Q: What surface of the target does this binder cover?

A: A mostly helical patch on a DUF7344 domain-containing protein from Halobacteria, where hydrophobic and aromatic side chains lie alongside arginines, histidines and glutamates. The binder is a 79-residue minibinder. All structures and outcomes here are a structural model's predictions, plausible but unconfirmed by measurement.

Q: The target sequence is: MSLLQRFKNTVKHSKRRYSASTPSVPPSVAYDLLSNKRRRHIIVYLVEMEGPITDAGEIADYLASIGDDRKSAYISNIQQQLPRLSEAGVIDYDSRQKTVRPLAPLDAVYSAHRAVERALD

The starting binder is: MDREEETIVKIVKEYEKELKDNMSDEELKDQAKEIVEEIKKSGIYDSEFILVVIYKLLKSGKLSSNMEKILKFMQKELN

Co-folded model of the target and the binder:
């Protein structure tokens, strides 16, 4: 069984809680994704809410609940943040339906975020 | 539920047990500060993580009105 096939099988069978065994993300990509405050909240939301599919509106509702302007957050999500996360391969973003599916590499970015937060506290 | 989330939930529920029925906004804000400090004393410093756990608690609908107000003040404290 090839490494690609093992990766596909792991992602296919992941139903809840991401495994610690995920594909790596280049550090420069992780740093870029984590450089934006709104994008960090999006990443943490996507990992911790554990839904297999989320939409841009639900993400905007969450951001509004913690102090963002909902309209500004929604526009930023659909025009900038979700496309950027998708380009990096950490989510699957359907720009027509405005839906988000977390992908396994998102866990690696999340783990890096948590490690930095623990180290700096 | 992971250990850090469980710790936050436990702290929130312990404070809820001790809340008075009629609390002013100033009292609710003071409680919010105390809970945030207790969470941090337990070793949980990641504000983004704490905020998403608060959101889960608010969406659950299982807490008293005073505790829901406290959680909203905690959101403002952390962000």
């Amino acid at each position: 069984m090839s490494l690609l096939q093992r990766f596909k099988n792991t992602v296919k069978h992941s139903k809840r809680r991401y495994s610690a065994s995920t594909p790596s993300v280049p550090p420069s990509v992780a740093y870029d994704l984590l450089s934006n405050k709104r994008r960090r909240h999006i990443i943490v939301y996507l990992v911790e809410m554990e839904g297999p599919i989320t939409d841009a509106g639900e993400i905007a509702d969450y951001l509004a609940s913690i102090g963002d302007d909902r309209k500004s957050a929604y526009i930023s999500n659909i025009q900038q943040q979700l496309p950027r996360l998708s380009e990096a391969g950490v989510i699957d973003y359907d720009s027509r339906q405005k839906t988000v599916r977390p992908l396994a590499p998102l866990d690696a970015v999340y783990s890096a975020h948590r490690a930095v937060e623990r180290a700096l506290d | 539920m992971d250990r850090e989330e469980e710790t936050i939930v436990k702290i929130v529920k312990e404070y809820e047990k001790e809340l008075k029925d009629n609390m002013s906004d100033e009292e609710l804000k003071d409680q919010a500060k105390e809970i945030v400090e207790e969470i941090k004393k337990s070793g949980i410093y990641d504000s983004e993580f704490i905020l998403v756990v608060i959101y889960k608690l608010l969406k659950s609908g299982k807490l008293s009105s005073n505790m829901e107000k406290i959680l909203k003040f905690m959101q403002k404290e952390l962000n």

The first candidate combines Y45->K, in a binder loop, with L51->S, in helix 3. What happens?

A: Binder Y45 rests against target D121, and binder L51 against target I66. Computed binding goes up, and this candidate becomes the current lead. K45 still meets D121, while S51 only grazes target H41, Y62 and I66. Binder Q75 now reaches I66, and binder N79 trades its hydrogen bond to the I66 backbone for one to H41. The small serine may let its neighbors settle closer, though credit cannot be divided between the mutations.

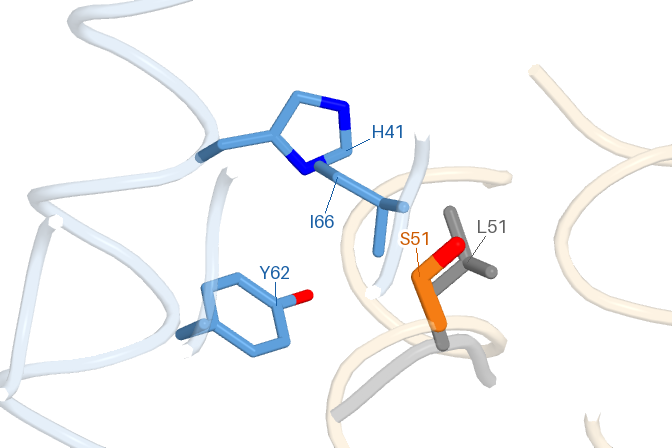
L51->S near target H41, Y62 and I66, with the old side chain gray, the new one orange and target residues blue. In every panel, a dashed line is a polar contact in that particular model; only those that persist from model to model count as bonds in the text.

Q: With both carried forward, what about V52->L in helix 3?

A: Binder V52 sits among target V44, Y45, E48, M49 and Y62. The candidate scores below the current lead. Leucine keeps those neighbors, but binder K56 loses its salt bridge to target E48, suggesting that extra bulk disturbs the adjacent pairing.

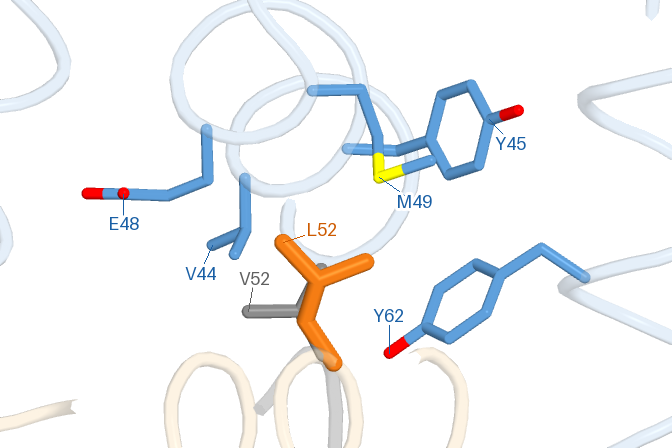
V52->L among target V44, Y45, E48, M49 and Y62.

Q: How does D46->L, in the loop before helix 3, fare?

A: Binder D46 hydrogen-bonds to target H113, forms a salt bridge with target R114 and lies against the like-charged target E117. Computed binding goes down sharply. The model cannot place the binder reliably, perhaps because leucine offers neither charge nor side-chain hydrogen bonding.

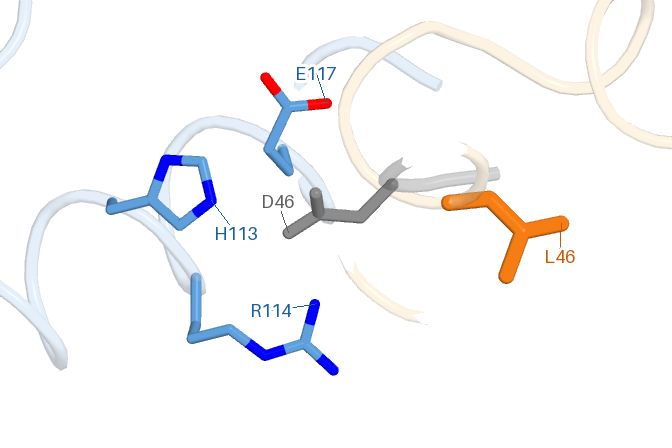
D46->L laid onto the earlier pose, beside target H113, R114 and E117.

Q: And F49->L in helix 3?

A: The binder's ring lies against target E48 and R114. This candidate is a poorer predicted binder. Leucine retains only the E48 contact, and binder K56 loses its salt bridge. The ring probably spans a gap that leucine cannot.

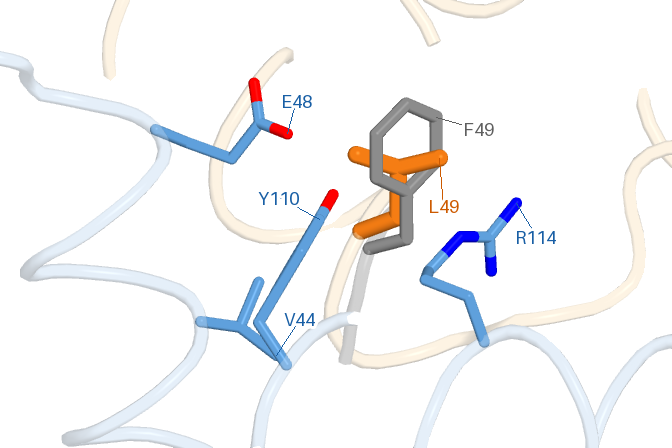
F49->L with target V44, E48, Y110 and R114.

Q: What does S51->N do?

A: Binder S51 lightly brushes target H41, Y62 and I66. The mutation is strongly disfavored by the calculation. Asparagine presses on I66, while binder Q75 loses I66 and binder N79 loses its bond to H41. This resembles the arrangement with the original leucine, so larger side chains here may hold the binder's C-terminal end away.

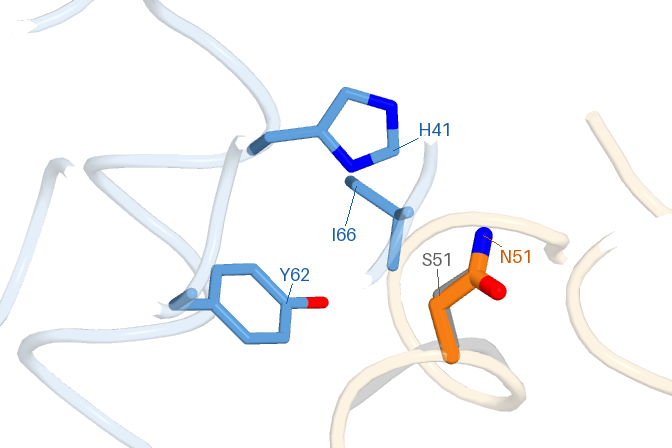
S51->N beside target H41, Y62 and I66.

Q: What about S47->K, at the start of helix 3?

A: Binder S47 makes only glancing contact with target H41. Computed binding is essentially unchanged, and the current lead keeps serine. Lysine approaches the like-charged target K37, while binder E48 gains contact with target H113, effects that may offset each other.

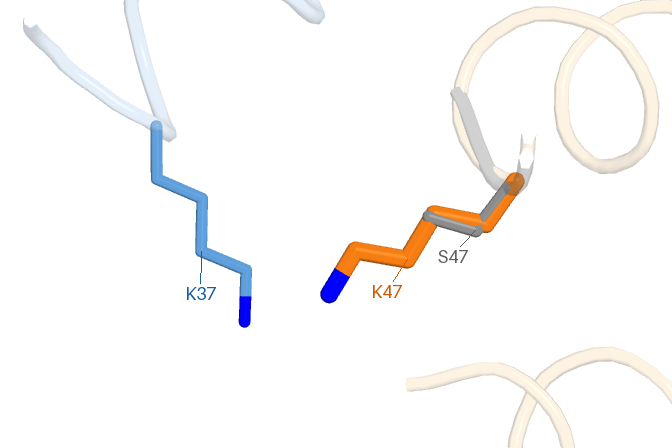
S47->K near target K37.

Q: Suppose V52->F and K56->Y come together in helix 3?

A: Binder V52 occupies the patch around target V44 and Y62. Binder K56 touches target M49 and holds target E48 through a salt bridge and a hydrogen bond to its backbone. The pair scores far below the current lead, and no dependable pose emerges. Crowding, lost charge or both could be responsible.

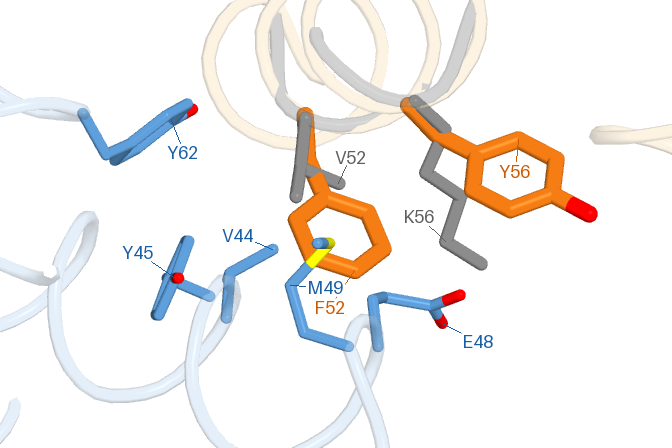
V52->F and K56->Y laid onto the earlier pose, with target V44, Y45, E48, M49 and Y62.

Q: What about the binder's E48->G together with K56->M?

A: Binder E48, early in helix 3, forms a salt bridge with target R40, touches target H41 and V44, and sits near target E117. Binder K56 pairs with the target's own E48. Computed binding goes down steeply. The pose shifts, with glycine scarcely reaching target V44 and Y62, and methionine lying against target Y45 and M49. Glycine may loosen the helix while methionine forfeits a charge pair, but their effects cannot be separated.

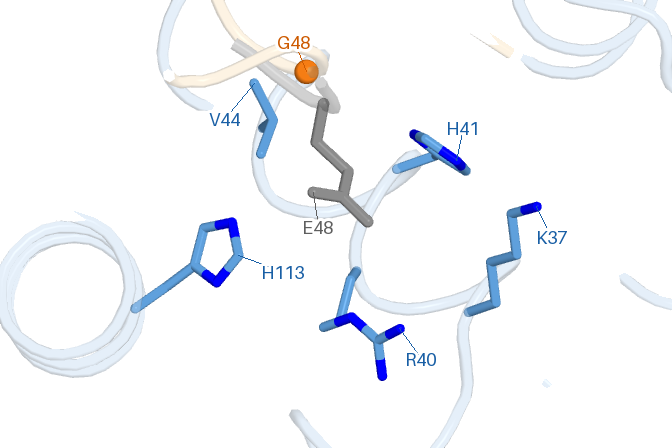
E48->G with target K37, R40, H41, V44 and H113.

Q: How does N79->Y, at the binder's C terminus, compare?

A: Binder N79 hydrogen-bonds to target H41 and touches target I66. The candidate scores about level with the current lead and is not carried forward. Tyrosine contacts target K37, I66, G67 and D68 and hydrogen-bonds to D68, which may simply compensate for the lost bond to H41.

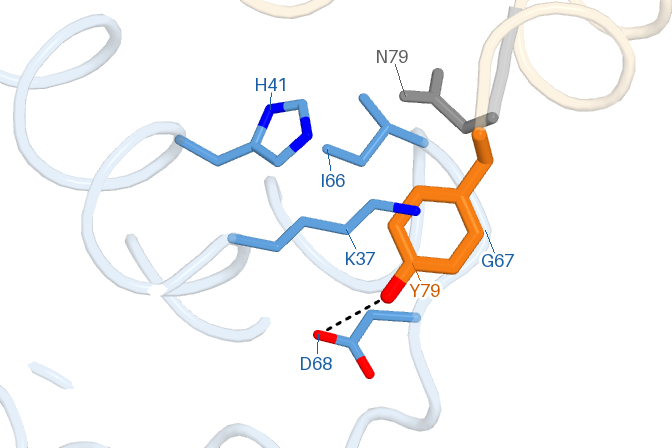
N79->Y with target K37, H41, I66, G67 and D68.

Q: What happens with D46->W?

A: The binder's aspartate engages target H113 and R114, next to E117. This candidate is a much poorer predicted binder. Its placement is too uncertain to assign contacts, and the bulky indole is presumably no substitute for a compact carboxylate.

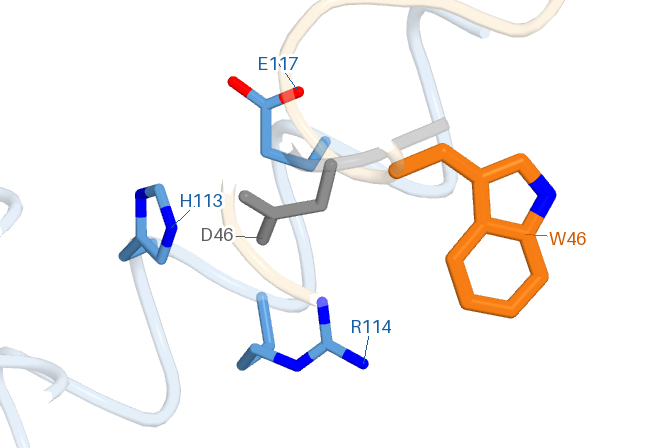
D46->W laid onto the earlier pose, beside target H113, R114 and E117.

Q: And K56->N?

A: Binder K56 lies along target E48 and M49, engaging both the charge and the backbone of E48. The calculation strongly disfavors the change. Asparagine keeps the backbone hydrogen bond but loses the salt bridge and packing, and binder V52 loses M49. That hydrogen bond alone appears insufficient without lysine's reach and charge.

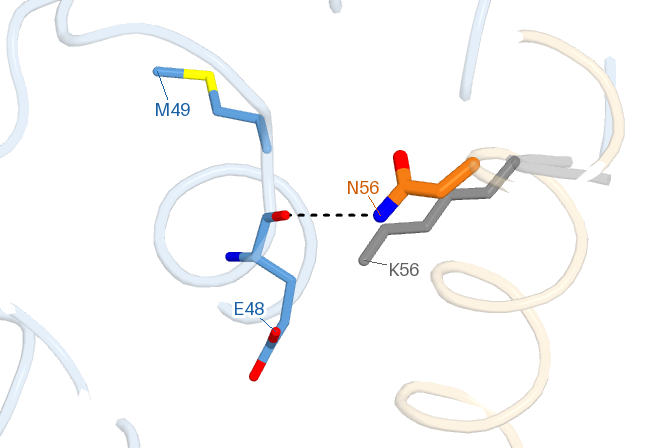
K56->N beside target E48 and M49.

Q: What does D46->Y give?

A: It replaces the binder carboxylate that links to target H113 and R114. The candidate scores far below the current lead. The binder shifts, and tyrosine lands on target V11 and S14, hydrogen-bonding to S14. Binder K45 loses target D121 and binder F49 loses R114, suggesting that the aspartate helps fix the overall placement.

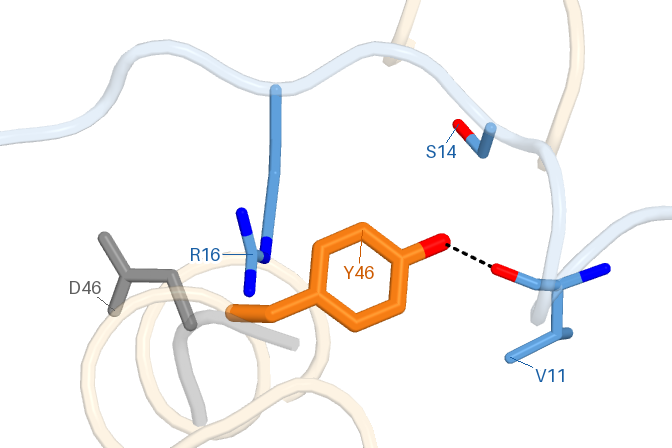
D46->Y near target V11, S14 and R16, with the old binder laid onto the new pose.

Q: What if E4->Y, in helix 1, accompanies F49->W?

A: Binder E4 forms salt bridges with target R114 and R118, and binder F49 rests on target E48 and R114. Together the mutations give a far poorer predicted binder. Tyrosine finds no lasting partner on the target. Tryptophan touches and hydrogen-bonds to target E48 but misses R114, and binder D46 loses its hydrogen bond to target H113. The lost charge pairs, the larger ring or both may explain the drop.

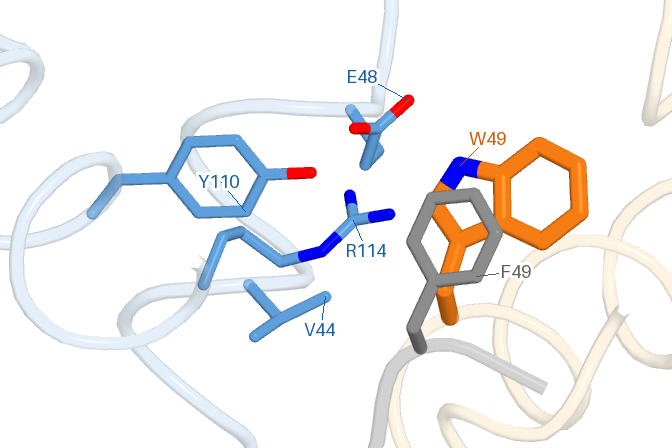
F49->W with target V44, E48, Y110 and R114.

Q: How about K56->L?

A: The binder's lysine pairs with target E48 and leans on target M49. Computed binding goes down a long way, and the model finds no trustworthy arrangement. Leucine could suit a methionine neighbor, but its inability to pair with glutamate likely matters more.

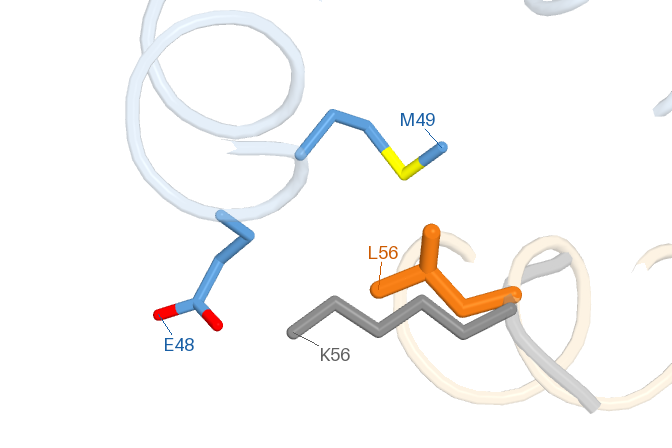
K56->L laid onto the earlier pose, beside target E48 and M49.

Q: What does the binder's E48->P do?

A: That glutamate bridges to target R40 and lies against target H41 and V44, with the like-charged target E117 nearby. The candidate scores above the current lead and takes its place. Proline keeps the contacts with H41 and V44 and gives up the salt bridge. Binder V52 loses target M49 and its backbone hydrogen bond to target Y62, and binder K56 packs less against target E48, so added contacts do not explain the gain. Proline is often well tolerated in a helix's first turn, and here it may stiffen the backbone while removing a negative charge near E117.

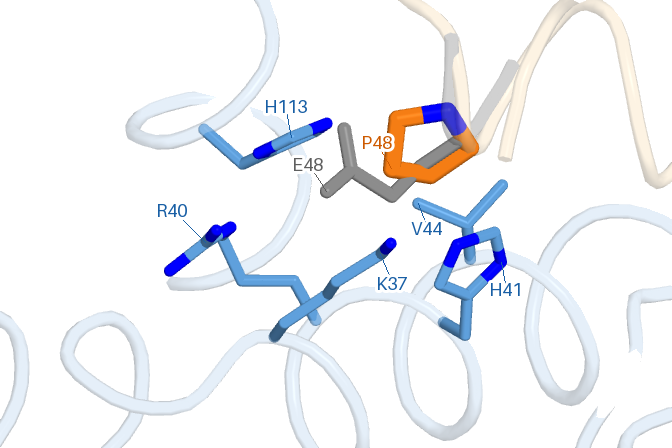
E48->P with target K37, R40, H41, V44 and H113.

Q: With proline carried forward, how do D46->A and V52->H fare together?

A: Binder D46 nestles against target H113, R114 and E117, bonding to the first two, while binder V52 touches target V44, Y45, E48 and Y62. The combination is heavily disfavored by the calculation, which cannot settle on a placement. Alanine lacks the carboxylate, and histidine brings a larger, polar ring to a mostly hydrophobic patch, so either could contribute.

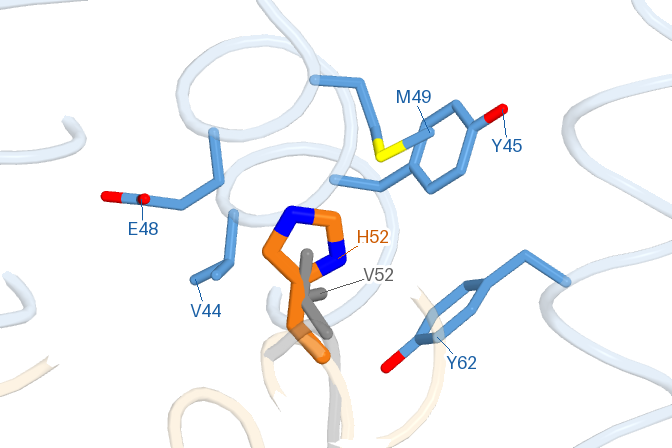
V52->H laid onto the earlier pose, among target V44, Y45, E48, M49 and Y62.

Q: And E4->W with K45->R?

A: Binder E4 pairs with target R114 and R118, and binder K45 touches target D121. Computed binding goes down by a wide margin. Tryptophan lies across target R114, E117 and R118, and arginine makes a backbone hydrogen bond with E117. Binder D46 switches its salt bridge from R114 to target R40, and binder S47 gains a hydrogen bond to target K37. These new contacts apparently cannot replace the charge pairs at R114 and R118, though neither mutation is seen alone.

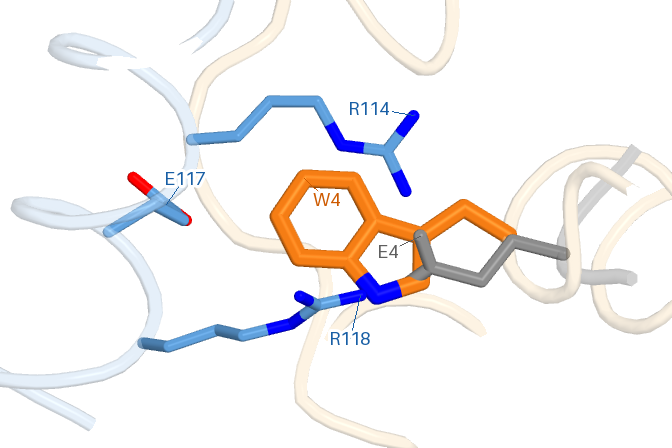
E4->W beside target R114, E117 and R118.

Q: What happens with Y55->E in helix 3?

A: Binder Y55 lies against target Y45, Y62 and S65. The result is a poorer predicted binder. Glutamate keeps only Y62. Binder V52 also rearranges its contacts, regaining target M49 and the backbone hydrogen bond to Y62 while losing its packing against that tyrosine. A broad ring probably suits this aromatic surface better than a carboxylate does.

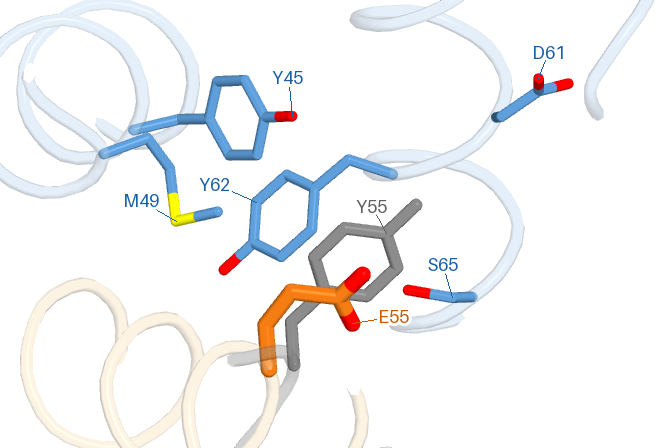
Y55->E with target Y45, M49, D61, Y62 and S65.

Q: How does D46->P compare?

A: The binder's aspartate holds target H113 by a hydrogen bond and target R114 by a salt bridge. This candidate scores below the current lead. Proline makes no consistent contact with the target, and losing those polar links is the likely cost.

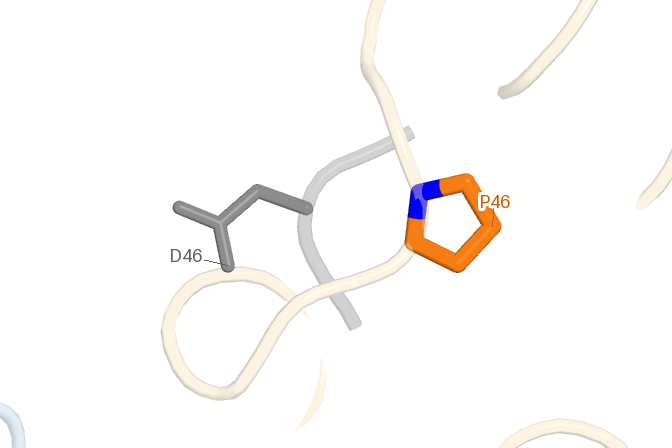
D46->P with the old binder laid onto the new pose and no target residue close enough to be drawn.

Q: Which design comes out best overall?

A: The one carrying Y45->K, L51->S and E48->P. It scores far above the starting design, and its interface is predicted with confidence. Its sequence is: MDREEETIVKIVKEYEKELKDNMSDEELKDQAKEIVEEIKKSGIKDSPFISVVIYKLLKSGKLSSNMEKILKFMQKELN

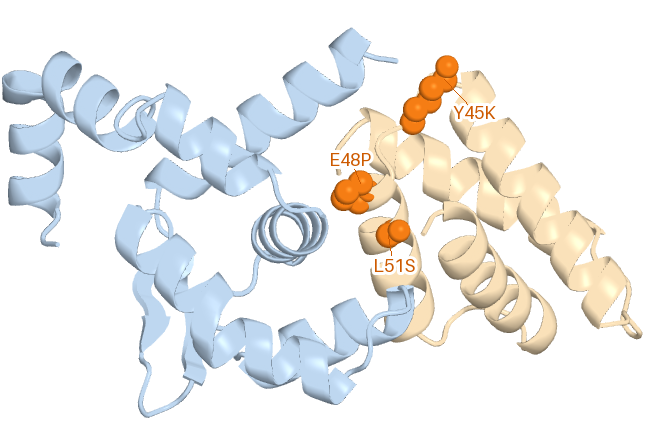
The final complex, with the target pale blue, the binder pale orange and the side chains from Y45->K, E48->P and L51->S as orange spheres.

Q: What does this target want from a binder?

A: The predictions favor a closely fitted hydrophobic face on helix 3, flanked by charge pairs. On that face, binder V52 supplies a small branched side chain among target V44, Y45 and Y62, binder F49 a phenyl ring reaching target E48 and R114, and binder Y55 an aromatic ring against target Y45 and Y62.

At the flanks, they favor aspartate at binder position 46 for target H113 and R114, and lysine at 56 for target E48. Glutamate at binder position 4 appears to suit target R114 and R118, although that evidence comes from paired mutations. Proline is preferred to glutamate at binder position 48, and a small serine at 51 seems to let the C-terminal end reach target H41 and I66. Binder positions 47 and 79 each tolerate the one alternative tried.

The calculation disfavors enlarging the side chains at binder positions 51 and 52, giving up the rings at 49 and 55, and exchanging the charges at 46 and 56 for neutral side chains, whether hydrophobic or polar.